Designing an antibody Fv against a Listeria seeligeri protein

The target is an immunoglobulin-like domain-containing protein from Listeria seeligeri.

Target sequence: MTTGTVLLDNRVATKLTANIYNLASDQTVSRQAGTDIACVKIYVNGELKRQTNVVDGAYGIYAKDVTTKVSDEVVIVGYSSQGYECNCVIVPVSNEV

Starting Fv, with heavy chain (HC) and light chain (LC) each numbered sequentially: VH: EVQLVESGGGLVQPGGSLRLSCAASGFYFSNFDMVWVRQAPGKGLEWVAFISYDGSEKYYADTMKGRFTISRDNSKNTLYLQMNSLRAEDTAVYYCTRLSPVYRTLDVWGQGTLVTVSS VL: DIQMTQSPSSLSASVGDRVTITCSASSSVSEVYWYQQKPGKSPKPWIYRTSRLQSGVPSRFSGSGSGTDFTLTISSLQPEDFATYYCQHNDDYSYTFGQGTKVEIK

Modelled complex:
Amino acid sequence: MTTGTVLLDNRVATKLTANIYNLASDQTVSRQAGTDIACVKIYVNGELKRQTNVVDGAYGIYAKDVTTKVSDEVVIVGYSSQGYECNCVIVPVSNEV
Amino acid sequence: EVQLVESGGGLVQPGGSLRLSCAASGFYFSNFDMVWVRQAPGKGLEWVAFISYDGSEKYYADTMKGRFTISRDNSKNTLYLQMNSLRAEDTAVYYCTRLSPVYRTLDVWGQGTLVTVSS
Amino acid sequence: DIQMTQSPSSLSASVGDRVTITCSASSSVSEVYWYQQKPGKSPKPWIYRTSRLQSGVPSRFSGSGSGTDFTLTISSLQPEDFATYYCQHNDDYSYTFGQGTKVEIK
Repeated sequence: MTTGTVLLDNRVATKLTANIYNLASDQTVSRQAGTDIACVKIYVNGELKRQTNVVDGAYGIYAKDVTTKVSDEVVIVGYSSQGYECNCVIVPVSNEV
Repeated sequence: EVQLVESGGGLVQPGGSLRLSCAASGFYFSNFDMVWVRQAPGKGLEWVAFISYDGSEKYYADTMKGRFTISRDNSKNTLYLQMNSLRAEDTAVYYCTRLSPVYRTLDVWGQGTLVTVSS
Repeated sequence: DIQMTQSPSSLSASVGDRVTITCSASSSVSEVYWYQQKPGKSPKPWIYRTSRLQSGVPSRFSGSGSGTDFTLTISSLQPEDFATYYCQHNDDYSYTFGQGTKVEIK
């Protein structure tokens, strides 16, 4: 046990998750973002579509107009308040009735 | 802006050693796997080494094993390549590159640093 | 290490030509990645996961293949496409490149 160092794991502070996006029933990509992530951007097939701020460890990005096919590659990228790229996650896309 | 800047290249005699450094900025370095790639003058790209984001896994091209060591210092946002027992065929521009975890491409490249191995 | 062999090593072509570059792996790979490099510049990602274009890559480029045989095709060559193209795999923590294909003006 070392002297009283409190260490935040960088992976926890930059945690970034996303829901499975169901084309049939969902409108938003959302979930959790760690304390160092200030905003997120959604990319579809490599193209930036939208961004939103992280509020209280969570985000929600409207996605119904930007992804329409299971084959779309959807990625959320998280950025710090200084604009540093922190983390990214693939958004699984499904179409289940 | 995401940037990688290599340094430490120069002229060295055969059998000599050099340590290359790569300074990273604009991203959380400790979250990303890193790769060294080299290119001899007028020649193609050649993979040199890989290091995982936390430094726990290291892999080398077959031709580099035993002579080159990749390392990183996440507290300094710096990637390293220690090159020993240098030969004339190691003359190349050495690039620091970042592996995209999503696209699986080497998505960010530095400008490169020239290593010349010559008597 | 899986070896990547590109063909041809170089080619000369005219603007408007259809160009096909092949990449053969010494054993089966899951995906191939393509990079473009112009003289004096660092390489840029061009095609990822065999067939997906990086952002900003013109639609005249395409990629295809599976197993050991992969291609990059330019449907109608443009002046800005004269460059060297490299294929790469990244299976088993190996990041081996092909030797490159230089596309030159005829």

All structures and binding effects described here are computed predictions, not measurements.

Round 1. The starting design is the first parent. Its HC R98, in CDR-H3, forms a salt bridge with target E85, while framework residue LC Y48 packs against and hydrogen-bonds to target E73. Should R to H at HC position 98, with Y to K at LC position 48, be considered a gain-of-binding variant? Result: No, it is predicted to lose binding, and no reliable pose emerges. A shorter, mostly neutral histidine probably cannot keep the salt bridge, though either change could be responsible.

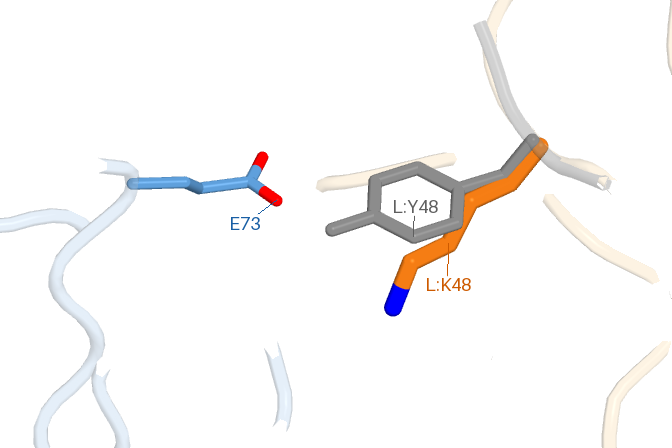
LC Y to K at position 48 near target E73, with the variant laid onto the parent's pose (old side chain gray, new orange, target residues blue). Dashes in these pictures mark polar contacts in a single prediction; some don't hold up in repeat predictions, and the text doesn't count them.

Round 2. HC F32, in CDR-H1, rests against target E85. What would you expect from F to Y at HC position 32? Result: Expect much weaker binding, with the modelled placement now uncertain. Only a hydroxyl is added, which suggests that this spot has little room or tolerance for a polar group.

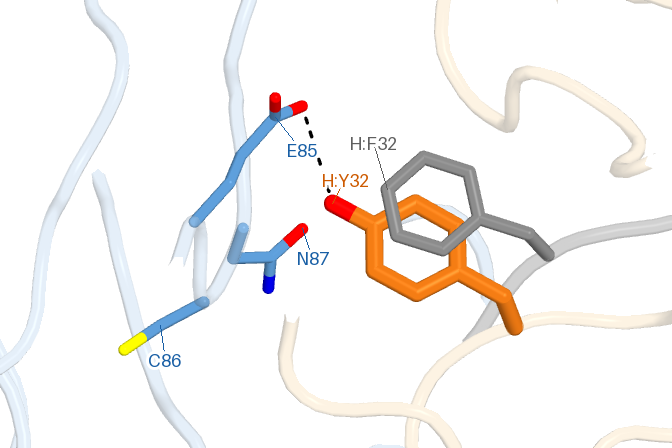
HC F to Y at position 32, with target E85, C86 and N87.

Round 3. HC N31, also in CDR-H1, hydrogen-bonds to target T14 and the backbone of target C86. What's the likely effect of N to V at HC position 31? Result: Likely a large loss in binding, and the complex cannot be modelled with confidence. Valine's side chain can make neither hydrogen bond, a plausible cause.

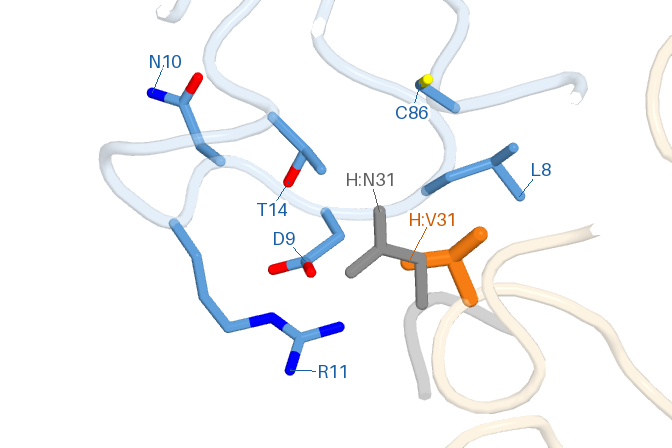
HC N to V at position 31, with target residues including T14 and C86.

Round 4. HC S30 grazes target N10. In CDR-H3, HC P101 packs against target C88, and HC Y103 skims target Y43, G46, E73 and V75. Is binding enhanced by combining S to R at HC position 30, P to F at 101 and Y to N at 103? Result: Yes, it is predicted to be greatly enhanced, and this becomes the parent. HC R30 packs against target N10, HC F101 covers target V77 and E85 through C88, and HC N103 has no lasting contact. The pose shifts, adding packing of HC Y28, N31 and V102 against target E85, N87 and Y43, respectively. HC G26 and F27 lose their hold on target E85, and HC Y53 leaves target R11. The broad phenyl ring plausibly helps, but the three changes share the credit.

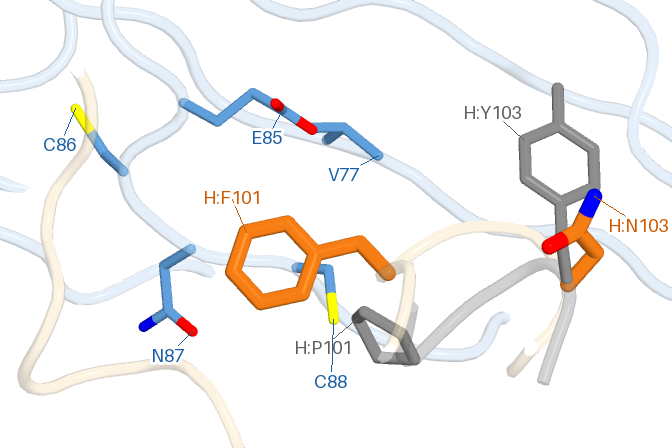
HC P to F at position 101 and Y to N at 103, with target V77 and E85 through C88, the old binder laid onto the new pose.

Round 5. HC F32 touches target E85, HC F101 covers the patch around target C88, and HC V102 meets target Y43. Does the binder gain from F to A at HC position 32, F to G at 101 and V to A at 102? Result: No, it is predicted to lose binding heavily and has no dependable pose. Shrinking three side chains at once probably removes too much nonpolar packing.

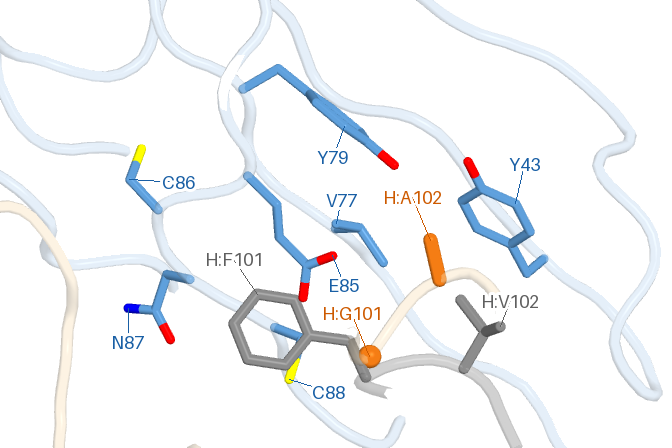
HC F to G at position 101 and V to A at 102, with target residues including Y43, V77 and C88.

Round 6. HC F27 only brushes target Y84 and E85, whereas HC F101 lies across target V77 and E85 through C88. What would you expect from F to Y at HC position 27 with F to N at 101? Result: Expect far weaker binding, without a well-defined modelled complex. A small polar amide seems a poor substitute for the ring, although the change at 27 may contribute.

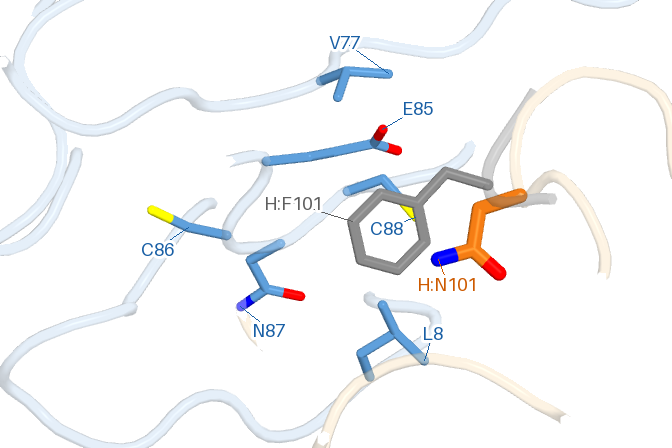
HC F to N at position 101, with target residues including V77, C86 and C88.

Round 7. LC S94, in CDR-L3, makes no consistent target contact. What's the likely effect of S to T at LC position 94? Result: Likely no real change in binding, so the parent stays. Threonine also sits clear of the target, presumably leaving its extra methyl nothing to act on.

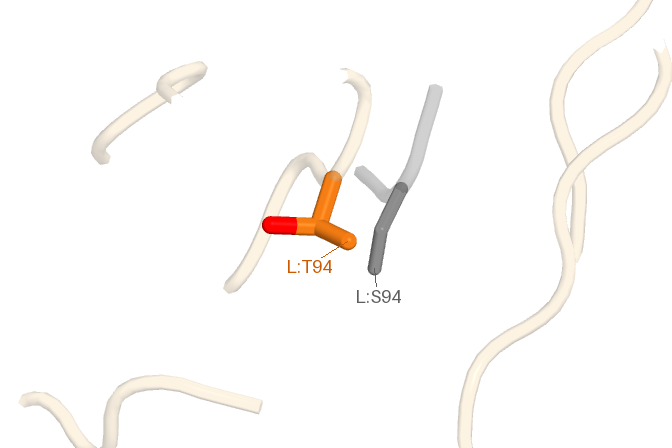
LC S to T at position 94, with no target residue near enough to draw.

Round 8. In this parent, HC N31 packs against target N87 as well as hydrogen-bonding to target T14 and C86. Is binding enhanced by N to V at HC position 31 in this setting? Result: No, it is predicted to be sharply diminished, again with no trustworthy pose. The changes from round 4 apparently cannot make up for the missing amide.

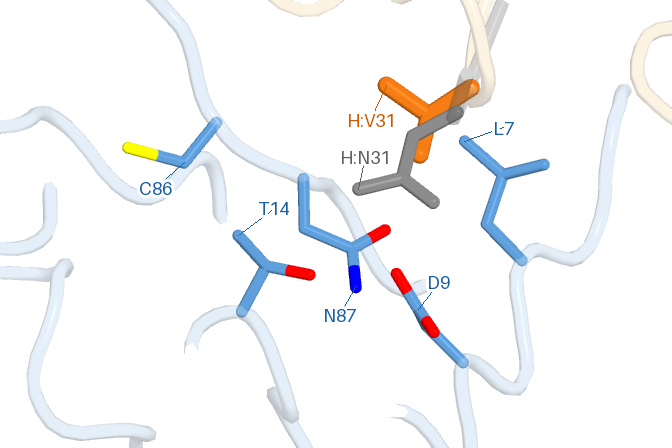
HC N to V at position 31, with target residues including T14, C86 and N87.

Round 9. HC R30 leans on target N10, and HC F101 spans target V77 and E85 through C88. Should R to S at HC position 30 with F to P at 101, restoring both starting residues, count as a gain-of-binding variant? Result: No, the predicted loss is large. Serine lets go of target N10, and proline packs only against target C88. The pose moves: HC Y28 stops packing against target E85, and LC Y48 gains a hydrogen bond to the backbone of target G46. Since HC N103 remains, the gain in round 4 seems to need R30, F101 or both.

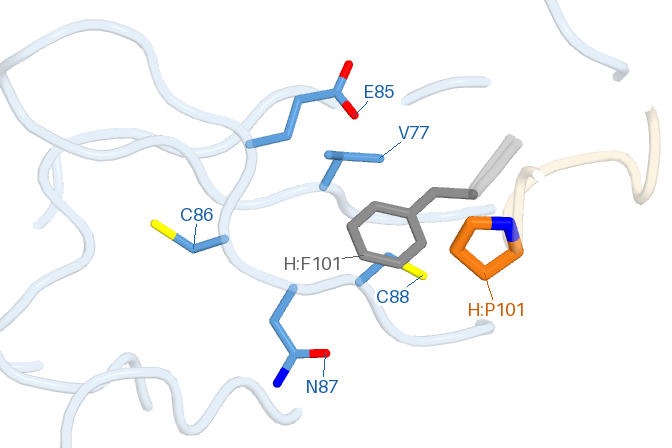
HC F to P at position 101, with target V77 and E85 through C88.

Round 10. HC G26, in CDR-H1, makes only glancing contact with target Y84. What would you expect from G to R at HC position 26? Result: Expect stronger binding, probably, and this becomes the parent. Arginine packs against target Y84. Its long chain and flat guanidinium group likely suit an aromatic surface that glycine can hardly reach.

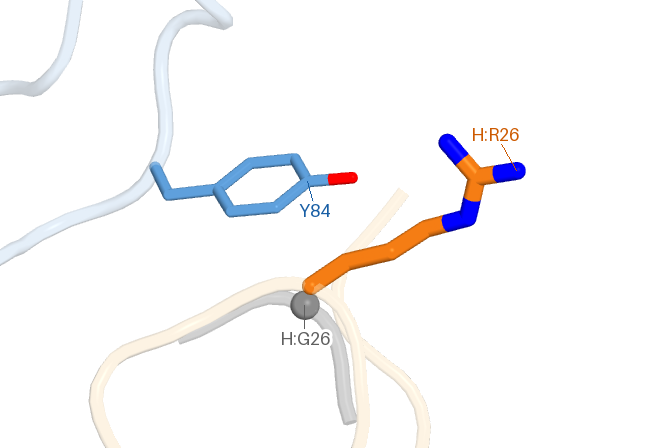
HC G to R at position 26, with target Y84.

Round 11. HC F50, in CDR-H2, stays off the target, while HC F101 covers target V77 and E85 through C88. What's the likely effect of F to Y at HC position 50 with F to I at 101? Result: Likely a large loss in binding. HC Y50 remains out of contact, and HC I101 reaches only target C88. The pose shifts, undoing the packing that HC Y28, N31 and V102 gained in round 4, while HC F27 returns to target E85 and HC Y53 to target R11. Hydrophobicity alone seems insufficient at 101, though this change is not isolated.

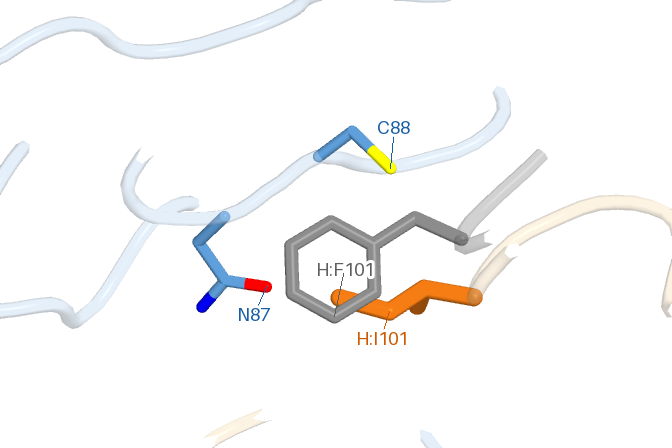
HC F to I at position 101, with target N87 and C88, the old binder laid onto the new pose.

Round 12. HC Y53, in CDR-H2, has no persistent contact in the parent. LC R49, in CDR-L2, packs against target E73 and forms a salt bridge with it. Is binding enhanced by Y to K at HC position 53 with R to Y at LC position 49? Result: Yes, it is predicted to be enhanced, making this the parent. HC K53 just reaches target N87. LC Y49 packs against target N45 and E73, and hydrogen-bonds to the latter. The salt bridge therefore looks dispensable, but neither change can be credited alone.

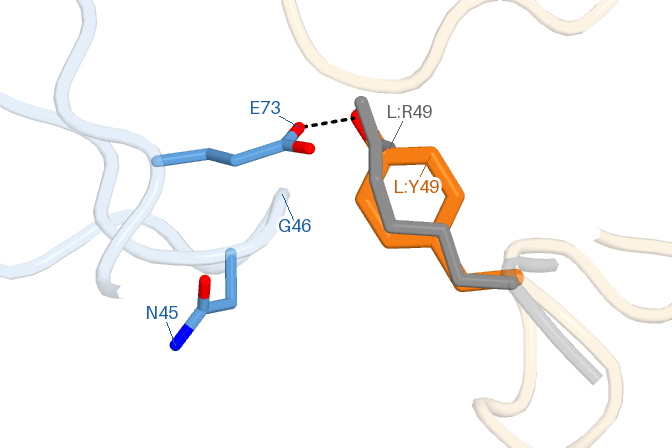
LC R to Y at position 49, with target N45, G46 and E73.

Round 13. HC N31 engages target T14, C86 and N87, and HC V102 packs against target Y43. Does the binder gain from N to V at HC position 31 with V to G at 102? Result: No, predicted binding falls steeply and the pose is unresolved. Valine at 31 could explain this by itself, so the cost of glycine is unknown.

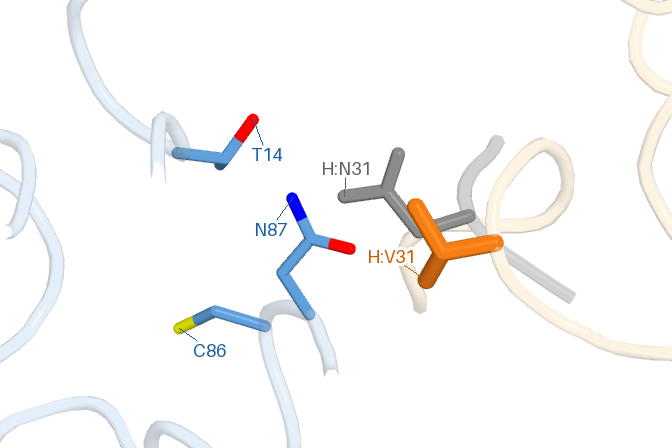
HC N to V at position 31, with target T14, C86 and N87.

Round 14. LC Y49 touches target N45 and hydrogen-bonds to target E73. What would you expect from Y to G at LC position 49? Result: Expect roughly unchanged binding, so the parent stays. Glycine loses both contacts, and LC E31 now lies near the like-charged target E73. The contacts do not explain this tolerance, which casts doubt on tyrosine's packing as the source of the gain in round 12.

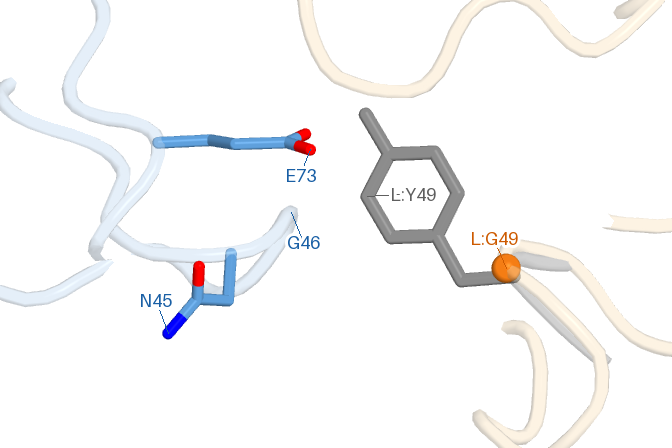
LC Y to G at position 49, with target N45, G46 and E73.

Round 15. HC N31 still hydrogen-bonds to target T14 and C86 and packs against target N87. What's the likely effect of N to M at HC position 31? Result: Likely a large loss in binding. Methionine packs against target C86 and N87 but makes neither hydrogen bond, and HC D107 ends up near the like-charged target E85. As with valine, nonpolar bulk seems unable to replace the amide.

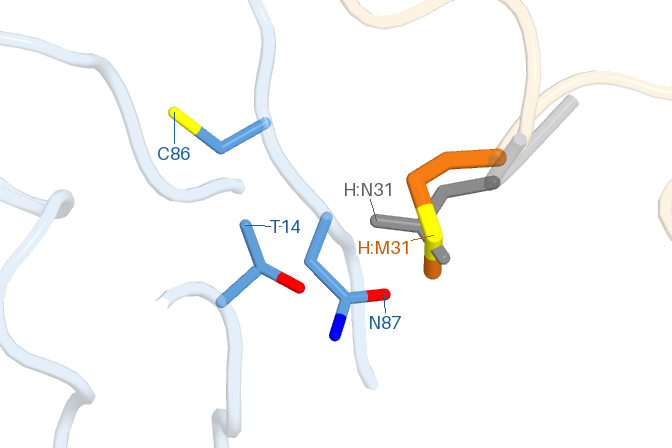
HC N to M at position 31, with target T14, C86 and N87.

Round 16. HC F101 lies against target V77 and E85 through C88. Is binding enhanced by F to Y at HC position 101? Result: No, it is predicted to be diminished. Tyrosine keeps target V77, N87 and C88 but loses E85 and C86, and HC R30 comes close to the positive target R11. The hydroxyl may keep the ring from seating fully.

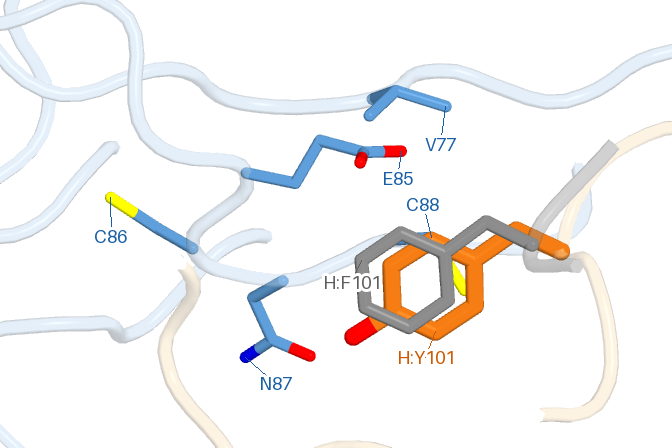
HC F to Y at position 101, with target V77 and E85 through C88.

The best design overall comes from round 12. It carries HC R26, R30, K53, F101 and N103 with LC Y49, has a confidently modelled interface, and is predicted to bind far better than the start.

Final sequence: VH: EVQLVESGGGLVQPGGSLRLSCAASRFYFRNFDMVWVRQAPGKGLEWVAFISKDGSEKYYADTMKGRFTISRDNSKNTLYLQMNSLRAEDTAVYYCTRLSFVNRTLDVWGQGTLVTVSS VL: DIQMTQSPSSLSASVGDRVTITCSASSSVSEVYWYQQKPGKSPKPWIYYTSRLQSGVPSRFSGSGSGTDFTLTISSLQPEDFATYYCQHNDDYSYTFGQGTKVEIK

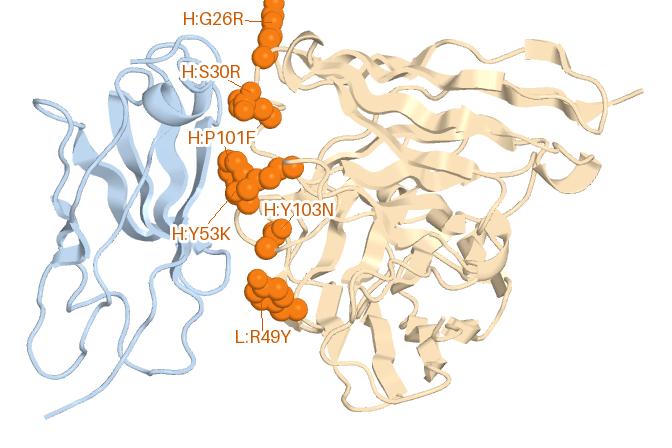
The whole final complex, with the target pale blue, the binder pale orange and side chains that differ from the start as orange spheres.

The predictions favor a binder centered on target Y84 through C88, held by CDR-H1 and CDR-H3. They favor asparagine's hydrogen-bonding amide at HC 31, a broad nonpolar phenylalanine ring at HC 101, phenylalanine at HC 32, and arginine at HC 26 to reach target Y84.

Support is less direct for HC R98 pairing with target E85, HC R30 on target N10, HC V102 on target Y43, and LC Y48 beside target N45 and G46, since these change only in combinations. HC Y28 is never varied, but its hydrogen bonds to target D36 and E85 argue for keeping it. LC 49 and 94 appear more forgiving.

The predictions disfavor nonpolar replacements at HC 31 and an added hydroxyl at HC 32 or 101. Every variant with a smaller residue in place of HC F101 also fares much worse, though each carries other changes too.